Student: The target is a type II toxin-antitoxin system PemK/MazF family toxin from a Patescibacteria bacterium.

Target sequence: MQNKNIHSSDIWLVSSDPSVGREYVGVRPAVVIQQEFLPEVGGLYTVMLMGSYKQKRWKHDVLVQTSEVNHLRKPTLVKVQHIQSYDVSRFIRKIGMLEDQWFLLIQEYLRSHFGL

Starting nanobody, numbered sequentially along the chain: EVQLQASGGGFVQPGGSLRLSCAASGATFDDGSMGWFRQAPGKEREFVSAIDLDDPSTHYYADSVKGRFTISRDNSKNTVYLQMNSLRAEDTATYYCAWGLGPTSPEEFYYWGQGTQVTVSS

A model of the two together, with the target as the first chain:
């Protein structure tokens, strides 16, 4: 078993293939949205996929600006509808970490989305 | 399976031209950068050129190739081209196409083709 040291708010390059329908394809960044204090679940991690700022933005998508912390090369959308539970084998390499100001927006969406 | 297939290499005299092609298959790339690196025997792999896939007007060139090489993309396909003009002996190398989040460091490129040989010799 590969130990990749994956943590909440990490941005990782992930393989989203195979995919179907309106799911994103290929290799792309994703942010880990599960909490650190939850029990481990057999090497599965919940992520939101990310894409170019030039893609169609749904009003709840979070536009993340580049920084020295997240190491994104250009403004990048967190596609909040694209929630996936991925096996650790899909995680290719860590890119950086998502700052609290953006992560909190994601958490606000998730609270509303699930009626909590 | 994602694959990058480089082609178009060959022998050419100094001052000549070649056009390399890099075709992606197994996925559609709508983000990141696709580009070219080269490696001569006994040397480290070096950046040559790249193009952003979400904004093909954004191009990157190594200083050693500016004004001689032009990168472009086929809008209808996952294919990137490198037009190499005014070739010099120093351009002799294996040319690798690659895809990644860019812009120019090889560690930021995650898929690599098998390479195509360019030899510039009189």
């Amino acid at each position: 078993m590969q130990n990749k040291n994956i943590h909440s708010s990490d941005i990782w390059l992930v393989s989203s293939d195979p995919s179907v329908g309106r799911e994103y394809v290929g290799v792309r960044p994703a942010v880990v949205i599960q909490q650190e204090f939850l029990p481990e679940v057999g090497g599965l991690y919940t992520v939101m996929l990310m894409g170019s700022y030039k893609q169609k933005r749904w009003k709840h998508d979070v536009l993340v600006q580049t920084s020295e912390v997240n190491h994104l090369r250009k403004p990048t959308l967190v596609k909040v509808q694209h929630i996936q539970s991925y096996d650790v084998s899909r995680f290719i390499r860590k890119i950086g970490m998502l700052e609290d100001q953006w992560f909190l927006l994601i958490q606000e969406y998730l609270r509303s989305h699930f009626g909590l | 399976e994602v694959q990058l297939q480089a082609s178009g290499g060959g022998f050419v005299q100094p001052g000549g031209s070649l056009r390399l092609s890099c075709a992606a298959s197994g996925a559609t790339f709508d983000d990141g950068s696709m580009g070219w690196f080269r490696q001569a025997p006994g040397k480290e792999r070096e950046f040559v050129s790249a193009i952003d896939l979400d904004d093909p007007s954004t191009h990157y060139y190594a200083d050693s190739v500016k004004g001689r090489f032009t990168i472009s993309r086929d809008n209808s396909k996952n294919t990137v081209y490198l037009q190499m003009n005014s070739l010099r002996a120093e351009d002799t190398a294996t040319y690798y196409c690659a895809w990644g989040l860019g812009p120019t460091s090889p560690e930021e490129f995650y898929y690599w083709g098998q390479g195509t040989q360019v030899t510039v010799s009189s």

Tutor: All the structures here are computed, so every effect on binding is a prediction rather than a measurement.

Student: What does D31W do in the nanobody's CDR1? Asp31 sits against the target's Ser52 and hydrogen-bonds to its backbone.

Tutor: Predicted affinity is higher, and this design becomes the baseline. Trp31 gives up the hydrogen bond but lies against the target's Pro29, Gly51 and Ser52. A broad ring probably covers this patch of small residues better than a short, charged side chain.

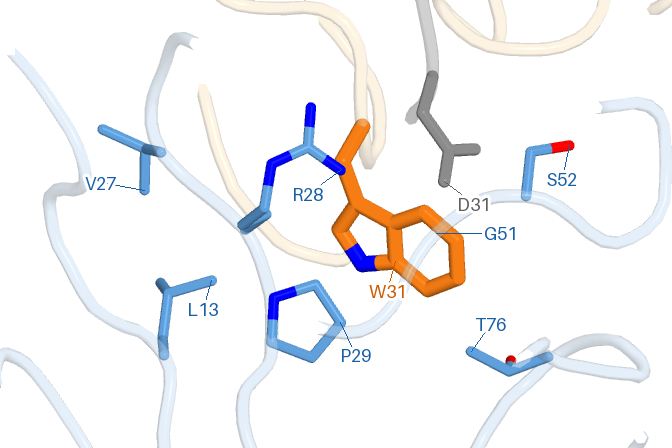
D31W is shown near the target's Pro29, Gly51 and Ser52, with the old side chain gray, the new one orange and target residues blue. Only one of the repeated predictions is pictured each time, with dashes for its possible hydrogen bonds; the text goes by what most predictions agree on, which may be fewer bonds.

Student: What about W31D/S33A? Trp31 covers that patch, and Ser33, also in CDR1, hydrogen-bonds to the target's Arg73.

Tutor: The pair is predicted to be harmful, so the baseline stands. Asp31 only grazes the target's Gly51 and Ser52, and Ala33 has no lasting contact. The binder's framework Tyr60 also loses its hydrogen bond to Arg73. Undoing the tryptophan could explain the drop, leaving the serine's share uncertain.

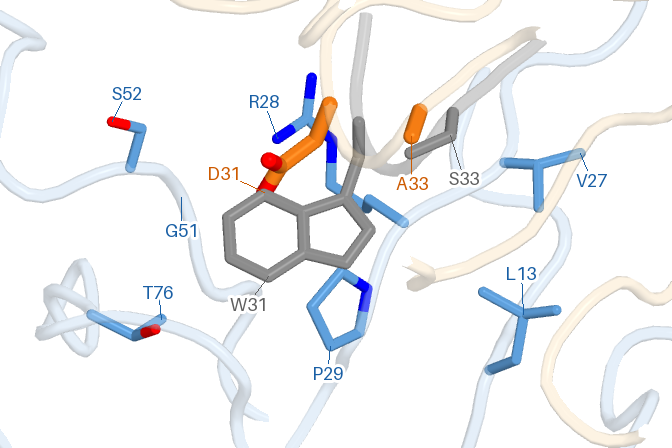
W31D/S33A is shown with the target's Arg28, Pro29, Gly51 and Ser52.

Student: How does L101Q/E108R fare in CDR3? Leu101 touches the target's Ile95 and makes a backbone hydrogen bond to Arg73, while Glu108 has no stable partner.

Tutor: Predicted affinity is much higher, and both replacements enter the baseline. Gln101 keeps the backbone bond and adds hydrogen bonds to the backbone of the target's His71 and Arg73. Arg108 also bonds to the His71 backbone. Long polar side chains seem to suit this loop's available backbone groups. Contacts shift elsewhere too, with the binder's Val2 meeting the target's Val27 and Trp31 leaving Ser52, so this step cannot apportion the gain.

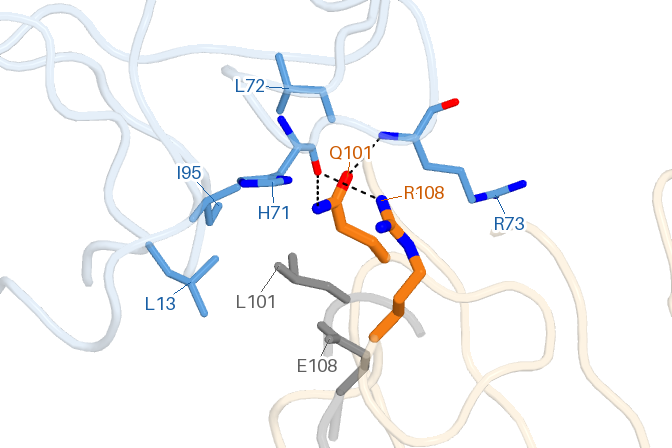
L101Q/E108R is shown with the target's His71, Leu72, Arg73 and Ile95.

Student: And S33W/W99Y? Ser33 bonds to the target's Arg73, and Trp99 in CDR3 rests on the target's Leu13 and Val27.

Tutor: This is predicted to be very harmful, and neither is kept. Trp33 loses the bond and merely brushes the target's Lys74, while Tyr99 retains Val27 but not Leu13. Neighboring CDR1 contacts rearrange as well. Position 33 may be a poor place for bulk, and the smaller ring at 99 may cover too little hydrophobic surface.

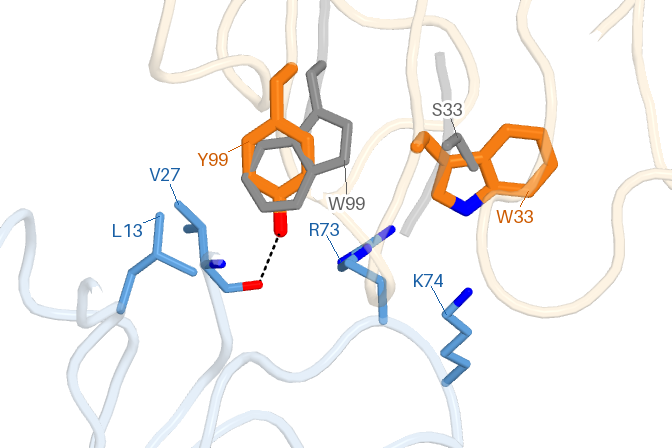
S33W/W99Y is shown with the target's Leu13, Val27, Arg73 and Lys74.

Student: What happens with F109Y/Y111F in CDR3? Phe109 makes no consistent contact, and Tyr111 only skims the target's Leu13, Val27 and Ile92.

Tutor: The exchange is predicted to be helpful, and both join the baseline. Phe111 settles against the target's Ile92, while Tyr109 still has no regular partner. Dropping a hydroxyl plausibly suits those greasy surroundings, although an indirect effect from position 109 remains possible.

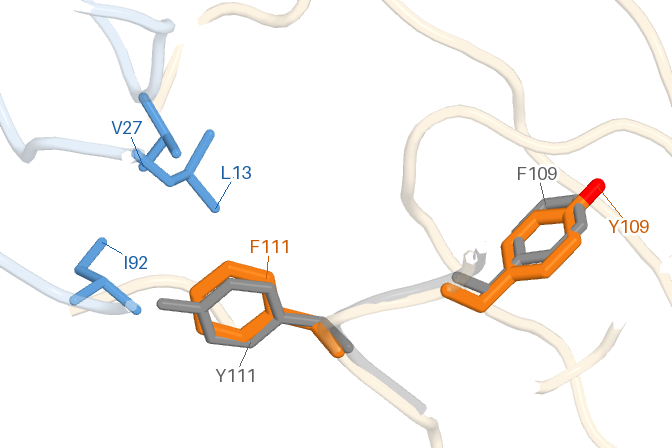
F109Y/Y111F is shown with the target's Leu13, Val27 and Ile92.

Student: Consider W99V/R108W. Trp99 spans the target's Leu13 and Val27, and Arg108 bonds to the backbone of the target's His71.

Tutor: Predicted affinity is lower, so both old residues stay. Val99 no longer holds a contact, and Trp108 leans on the target's His71 and Arg73 without the hydrogen bond. The binder's Ser33 and Asp52 also lose their polar links to Arg73. The new ring contacts apparently fail to repay these losses.

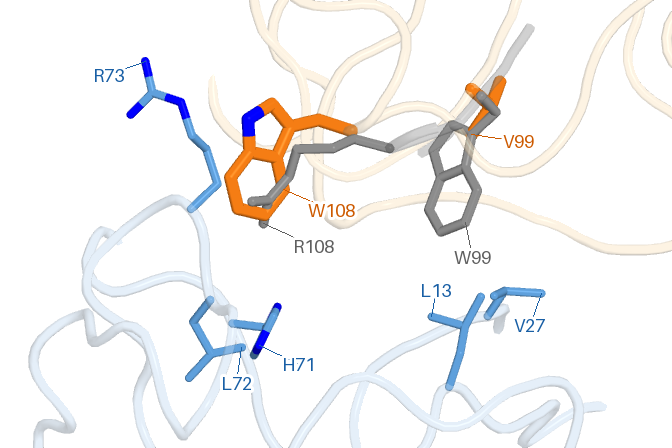
W99V/R108W is shown with the target's Leu13, Val27, His71 and Arg73.

Student: What of D30N/D55G? Asp30 in CDR1 forms a salt bridge with the target's Arg28. Asp55 in CDR2 lies against the target's Lys54 and forms another.

Tutor: The baseline is unchanged, because this is predicted to be harmful. Asn30 still hydrogen-bonds to Arg28 but lacks the charge, and Gly55 has no side chain to offer Lys54. Losing two charge pairs on a basic surface is the likely cost, though their separate values are unknown.

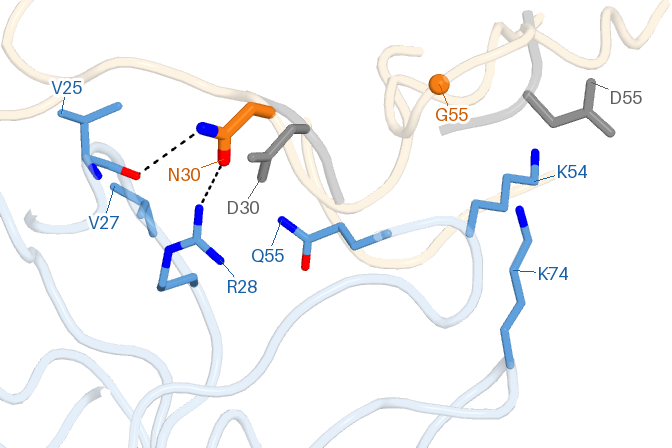
D30N/D55G is shown with the target's Arg28, Lys54 and Gln55.

Student: How about W31D/Q101L? Trp31 now rests on the target's Pro29, while Gln101 touches the target's Arg73 and bonds to the backbone there and at His71.

Tutor: Predicted affinity is far lower, and the pair is set aside. Asp31 regains its bond to the target's Ser52 backbone. Leu101 returns to the target's Ile95 and keeps its own backbone bond to Arg73. These restored contacts seem a poor trade for the ring on Pro29 and the glutamine's side-chain hydrogen bonds.

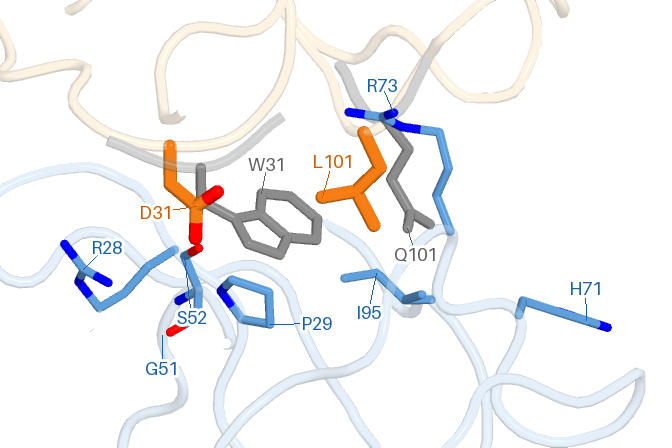
W31D/Q101L is shown with the target's Pro29, Ser52, His71, Arg73 and Ile95.

Student: What comes of D30N/Y110S? Asp30 pairs with the target's Arg28, and Tyr110 in CDR3 lies against the target's Leu13 and Arg93.

Tutor: These replacements are predicted to be strongly harmful and are dropped. This time Asn30 only grazes the target's Val25, and Ser110 scarcely reaches Leu13 and Arg93. Serine is probably too small to replace the ring's surface, and the salt bridge disappears at the same time.

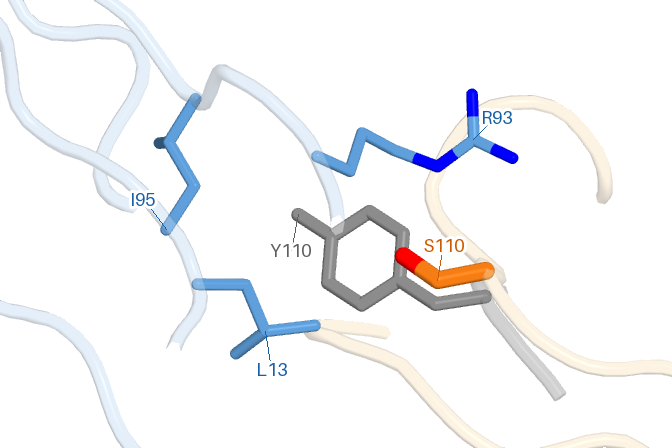
Y110S, from D30N/Y110S, is shown with the target's Leu13, Arg93 and Ile95.

Student: And D55R/Y110I? Asp55 has its salt bridge to the target's Lys54, and Tyr110 has those same contacts with Leu13 and Arg93.

Tutor: Predicted affinity is lower than for the baseline, which is retained. Ile110 preserves both contacts. Arg55 still touches the target's Lys54, but now brings two positive charges together. That repulsion is a plausible cause, although isoleucine may also be an imperfect substitute for a flat ring.

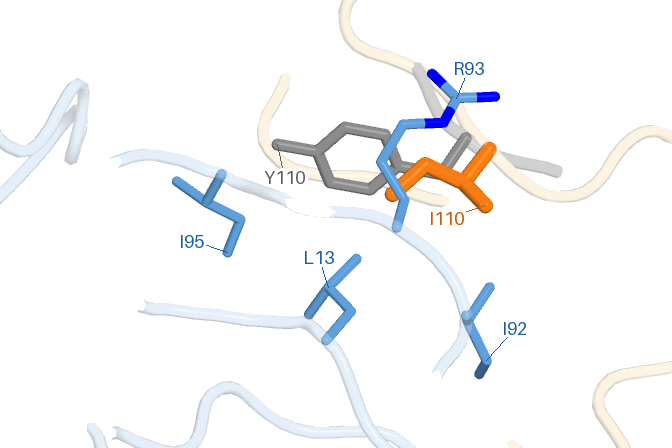
Y110I, from D55R/Y110I, is shown with the target's Leu13, Ile92 and Arg93.

Student: Where does W31R/F111M lead? Trp31 sits on the target's Pro29, and Phe111 on the target's Ile92.

Tutor: It leads to much lower predicted affinity, so both rings stay. Arg31 still touches Pro29 and adds hydrogen bonds to the target's Thr76 and the backbone of Gly51. Met111, however, hardly reaches the target's Val27 or Ile92, and the binder's Asp54 loses its hold on the target's Ser52. The added bonds apparently cannot offset looser packing and a disturbed CDR2.

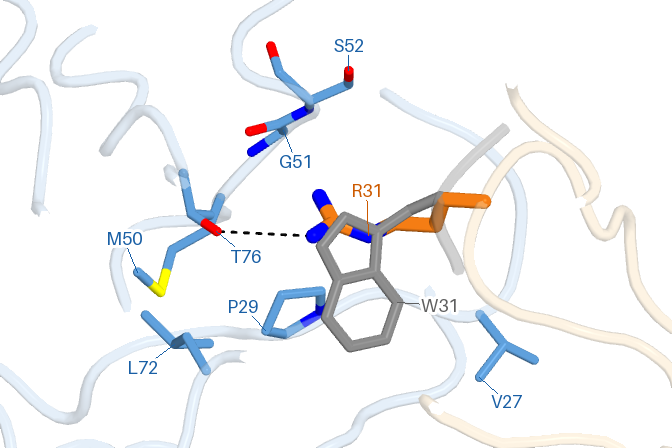
W31R, from W31R/F111M, is shown with the target's Pro29, Gly51, Ser52 and Thr76.

Student: What does D30Q/D52W do? Asp30 pairs with the target's Arg28, and Asp52 in CDR2 forms salt bridges with the target's Arg73 and Lys74.

Tutor: It is predicted to be harmful and is not carried forward. Gln30 only brushes the target's Val25 and Arg28, and Trp52 rests on Lys74 with no charge to pair. The binder's Ser33 and Tyr60 lose their bonds to Arg73, while its Arg108 ends up near that like charge. Asp52 may therefore help organize the polar network around Arg73.

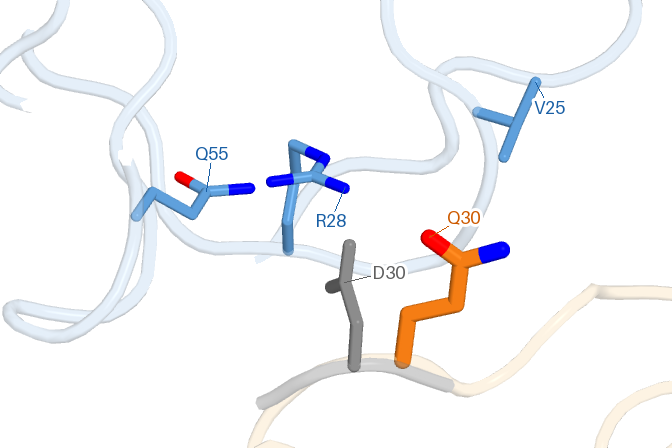
D30Q, from D30Q/D52W, is shown with the target's Val25, Arg28 and Gln55.

Student: What about G102R alone? Gly102 in CDR3 makes only glancing contact with the target's Arg73.

Tutor: Predicted affinity is far lower, so glycine remains. Arg102 presses against the target's Arg73, and the binder's Arg108 loses its bond to the target's His71 backbone. The new side chain may crowd the loop and add unwelcome positive charge, or the loop may need glycine's backbone freedom.

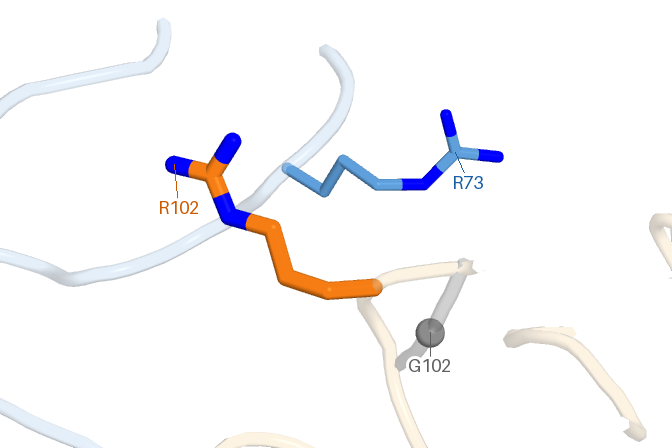
G102R is shown with the target's Arg73.

Student: And Q101L by itself? Gln101 lies against the target's Arg73 and hydrogen-bonds to the backbone of both Arg73 and His71.

Tutor: On its own it is predicted to be harmful, and glutamine is kept. Leu101 retains the packing and its backbone bond to the target's Arg73, but its side chain cannot hydrogen-bond. This isolates a contribution from Gln101, most likely through its amide. The larger drop with W31D/Q101L also fits a separate benefit from Trp31.

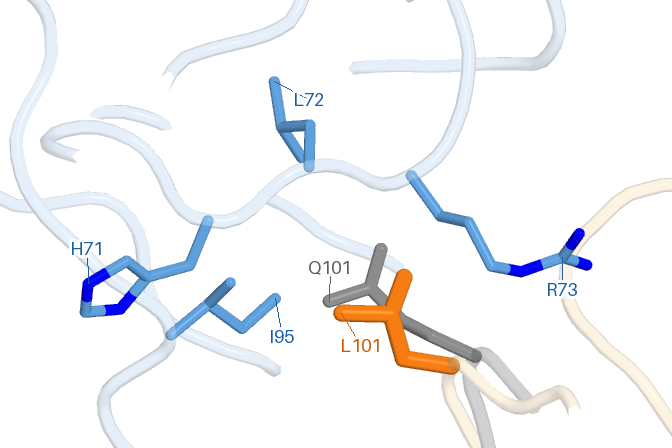
Q101L is shown with the target's His71, Leu72, Arg73 and Ile95.

Student: How does D52E/F111Q turn out? Asp52 bridges the target's Arg73 and Lys74, and Phe111 touches the target's Ile92.

Tutor: With these two, predicted affinity is lower, and the baseline holds. Glu52 keeps both salt bridges, though the binder's Tyr60 loses its bond to Arg73 and its Gly102 gains a backbone one. Gln111 finds no lasting contact. A polar side chain probably suits Ile92 poorly, but the longer acid may contribute too.

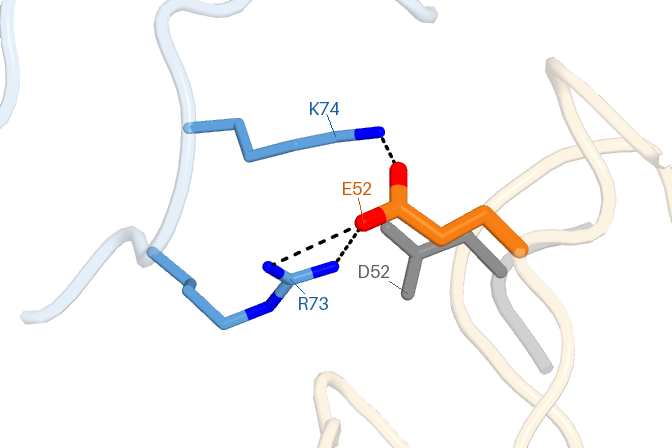
D52E, from D52E/F111Q, is shown with the target's Arg73 and Lys74.

Student: What happens with W31D/D54S? Trp31 rests on the target's Pro29. Asp54 in CDR2 touches and hydrogen-bonds to the target's Ser52, and forms a salt bridge with Lys74.

Tutor: The combination is predicted to be very harmful and is discarded. Asp31 bonds to the target's Ser52 backbone and takes over the salt bridge with Lys74, while Ser54 keeps only a hydrogen bond to that lysine. The binder's Ser33 and Tyr60 also release the target's Arg73. Relocating the charge seemingly makes up for neither the lost ring nor the weakened polar network.

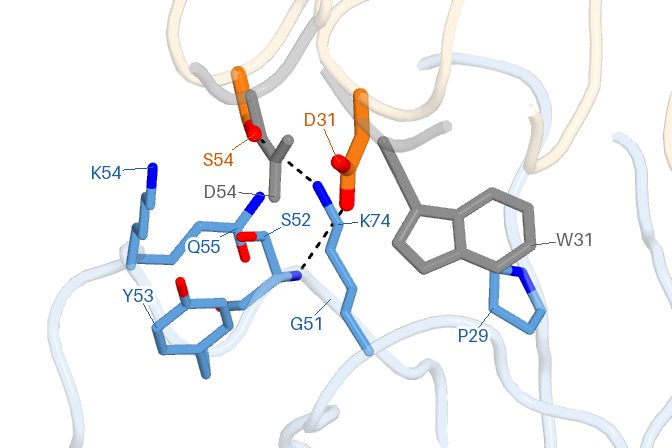
W31D/D54S is shown with the target's Pro29, Gly51, Ser52 and Lys74.

Student: Which design comes out best overall?

Tutor: The one carrying D31W/L101Q/E108R/F109Y/Y111F. Its predicted affinity is much higher than that of the starting nanobody, and its interface is modeled with confidence.

Final sequence: EVQLQASGGGFVQPGGSLRLSCAASGATFDWGSMGWFRQAPGKEREFVSAIDLDDPSTHYYADSVKGRFTISRDNSKNTVYLQMNSLRAEDTATYYCAWGQGPTSPERYYFWGQGTQVTVSS

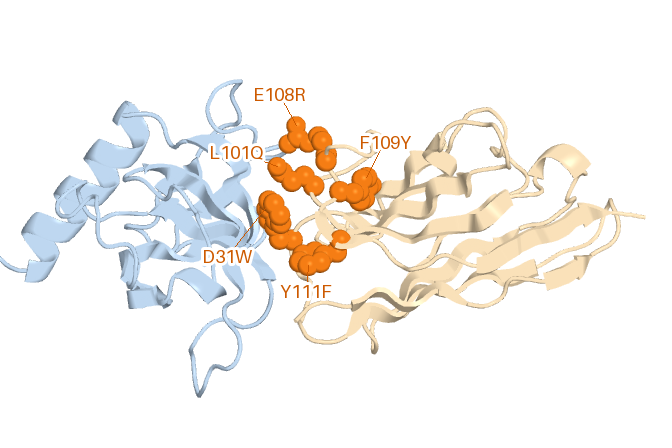
The whole final complex is shown with the target pale blue, the binder pale orange and the side chains that differ from the start as orange spheres.

Student: So what does this target want from a binder?

Tutor: The predictions favor acids at binder positions 30, 52, 54 and 55, facing the target's Arg28, Arg73, Lys74 and Lys54, with the binder's Ser33 and Tyr60 also bonding to Arg73. They favor long hydrogen-bonding side chains, Gln101 and Arg108, along the target's backbone at His71 and Arg73.

Rings are preferred on the less polar surfaces: the binder's Trp31 on the target's Pro29, Trp99 on Leu13 and Val27, Tyr110 on Leu13 and Arg93, and Phe111 on Ile92. The evidence is cleanest for Trp31, Gln101 and Gly102, each tested alone, while the rest comes from paired replacements.

The predictions argue against removing or reversing the binder's negative charges, shrinking its contacting rings or replacing them with polar residues, adding bulk at position 33, and putting arginine in place of Gly102 beside the target's Arg73.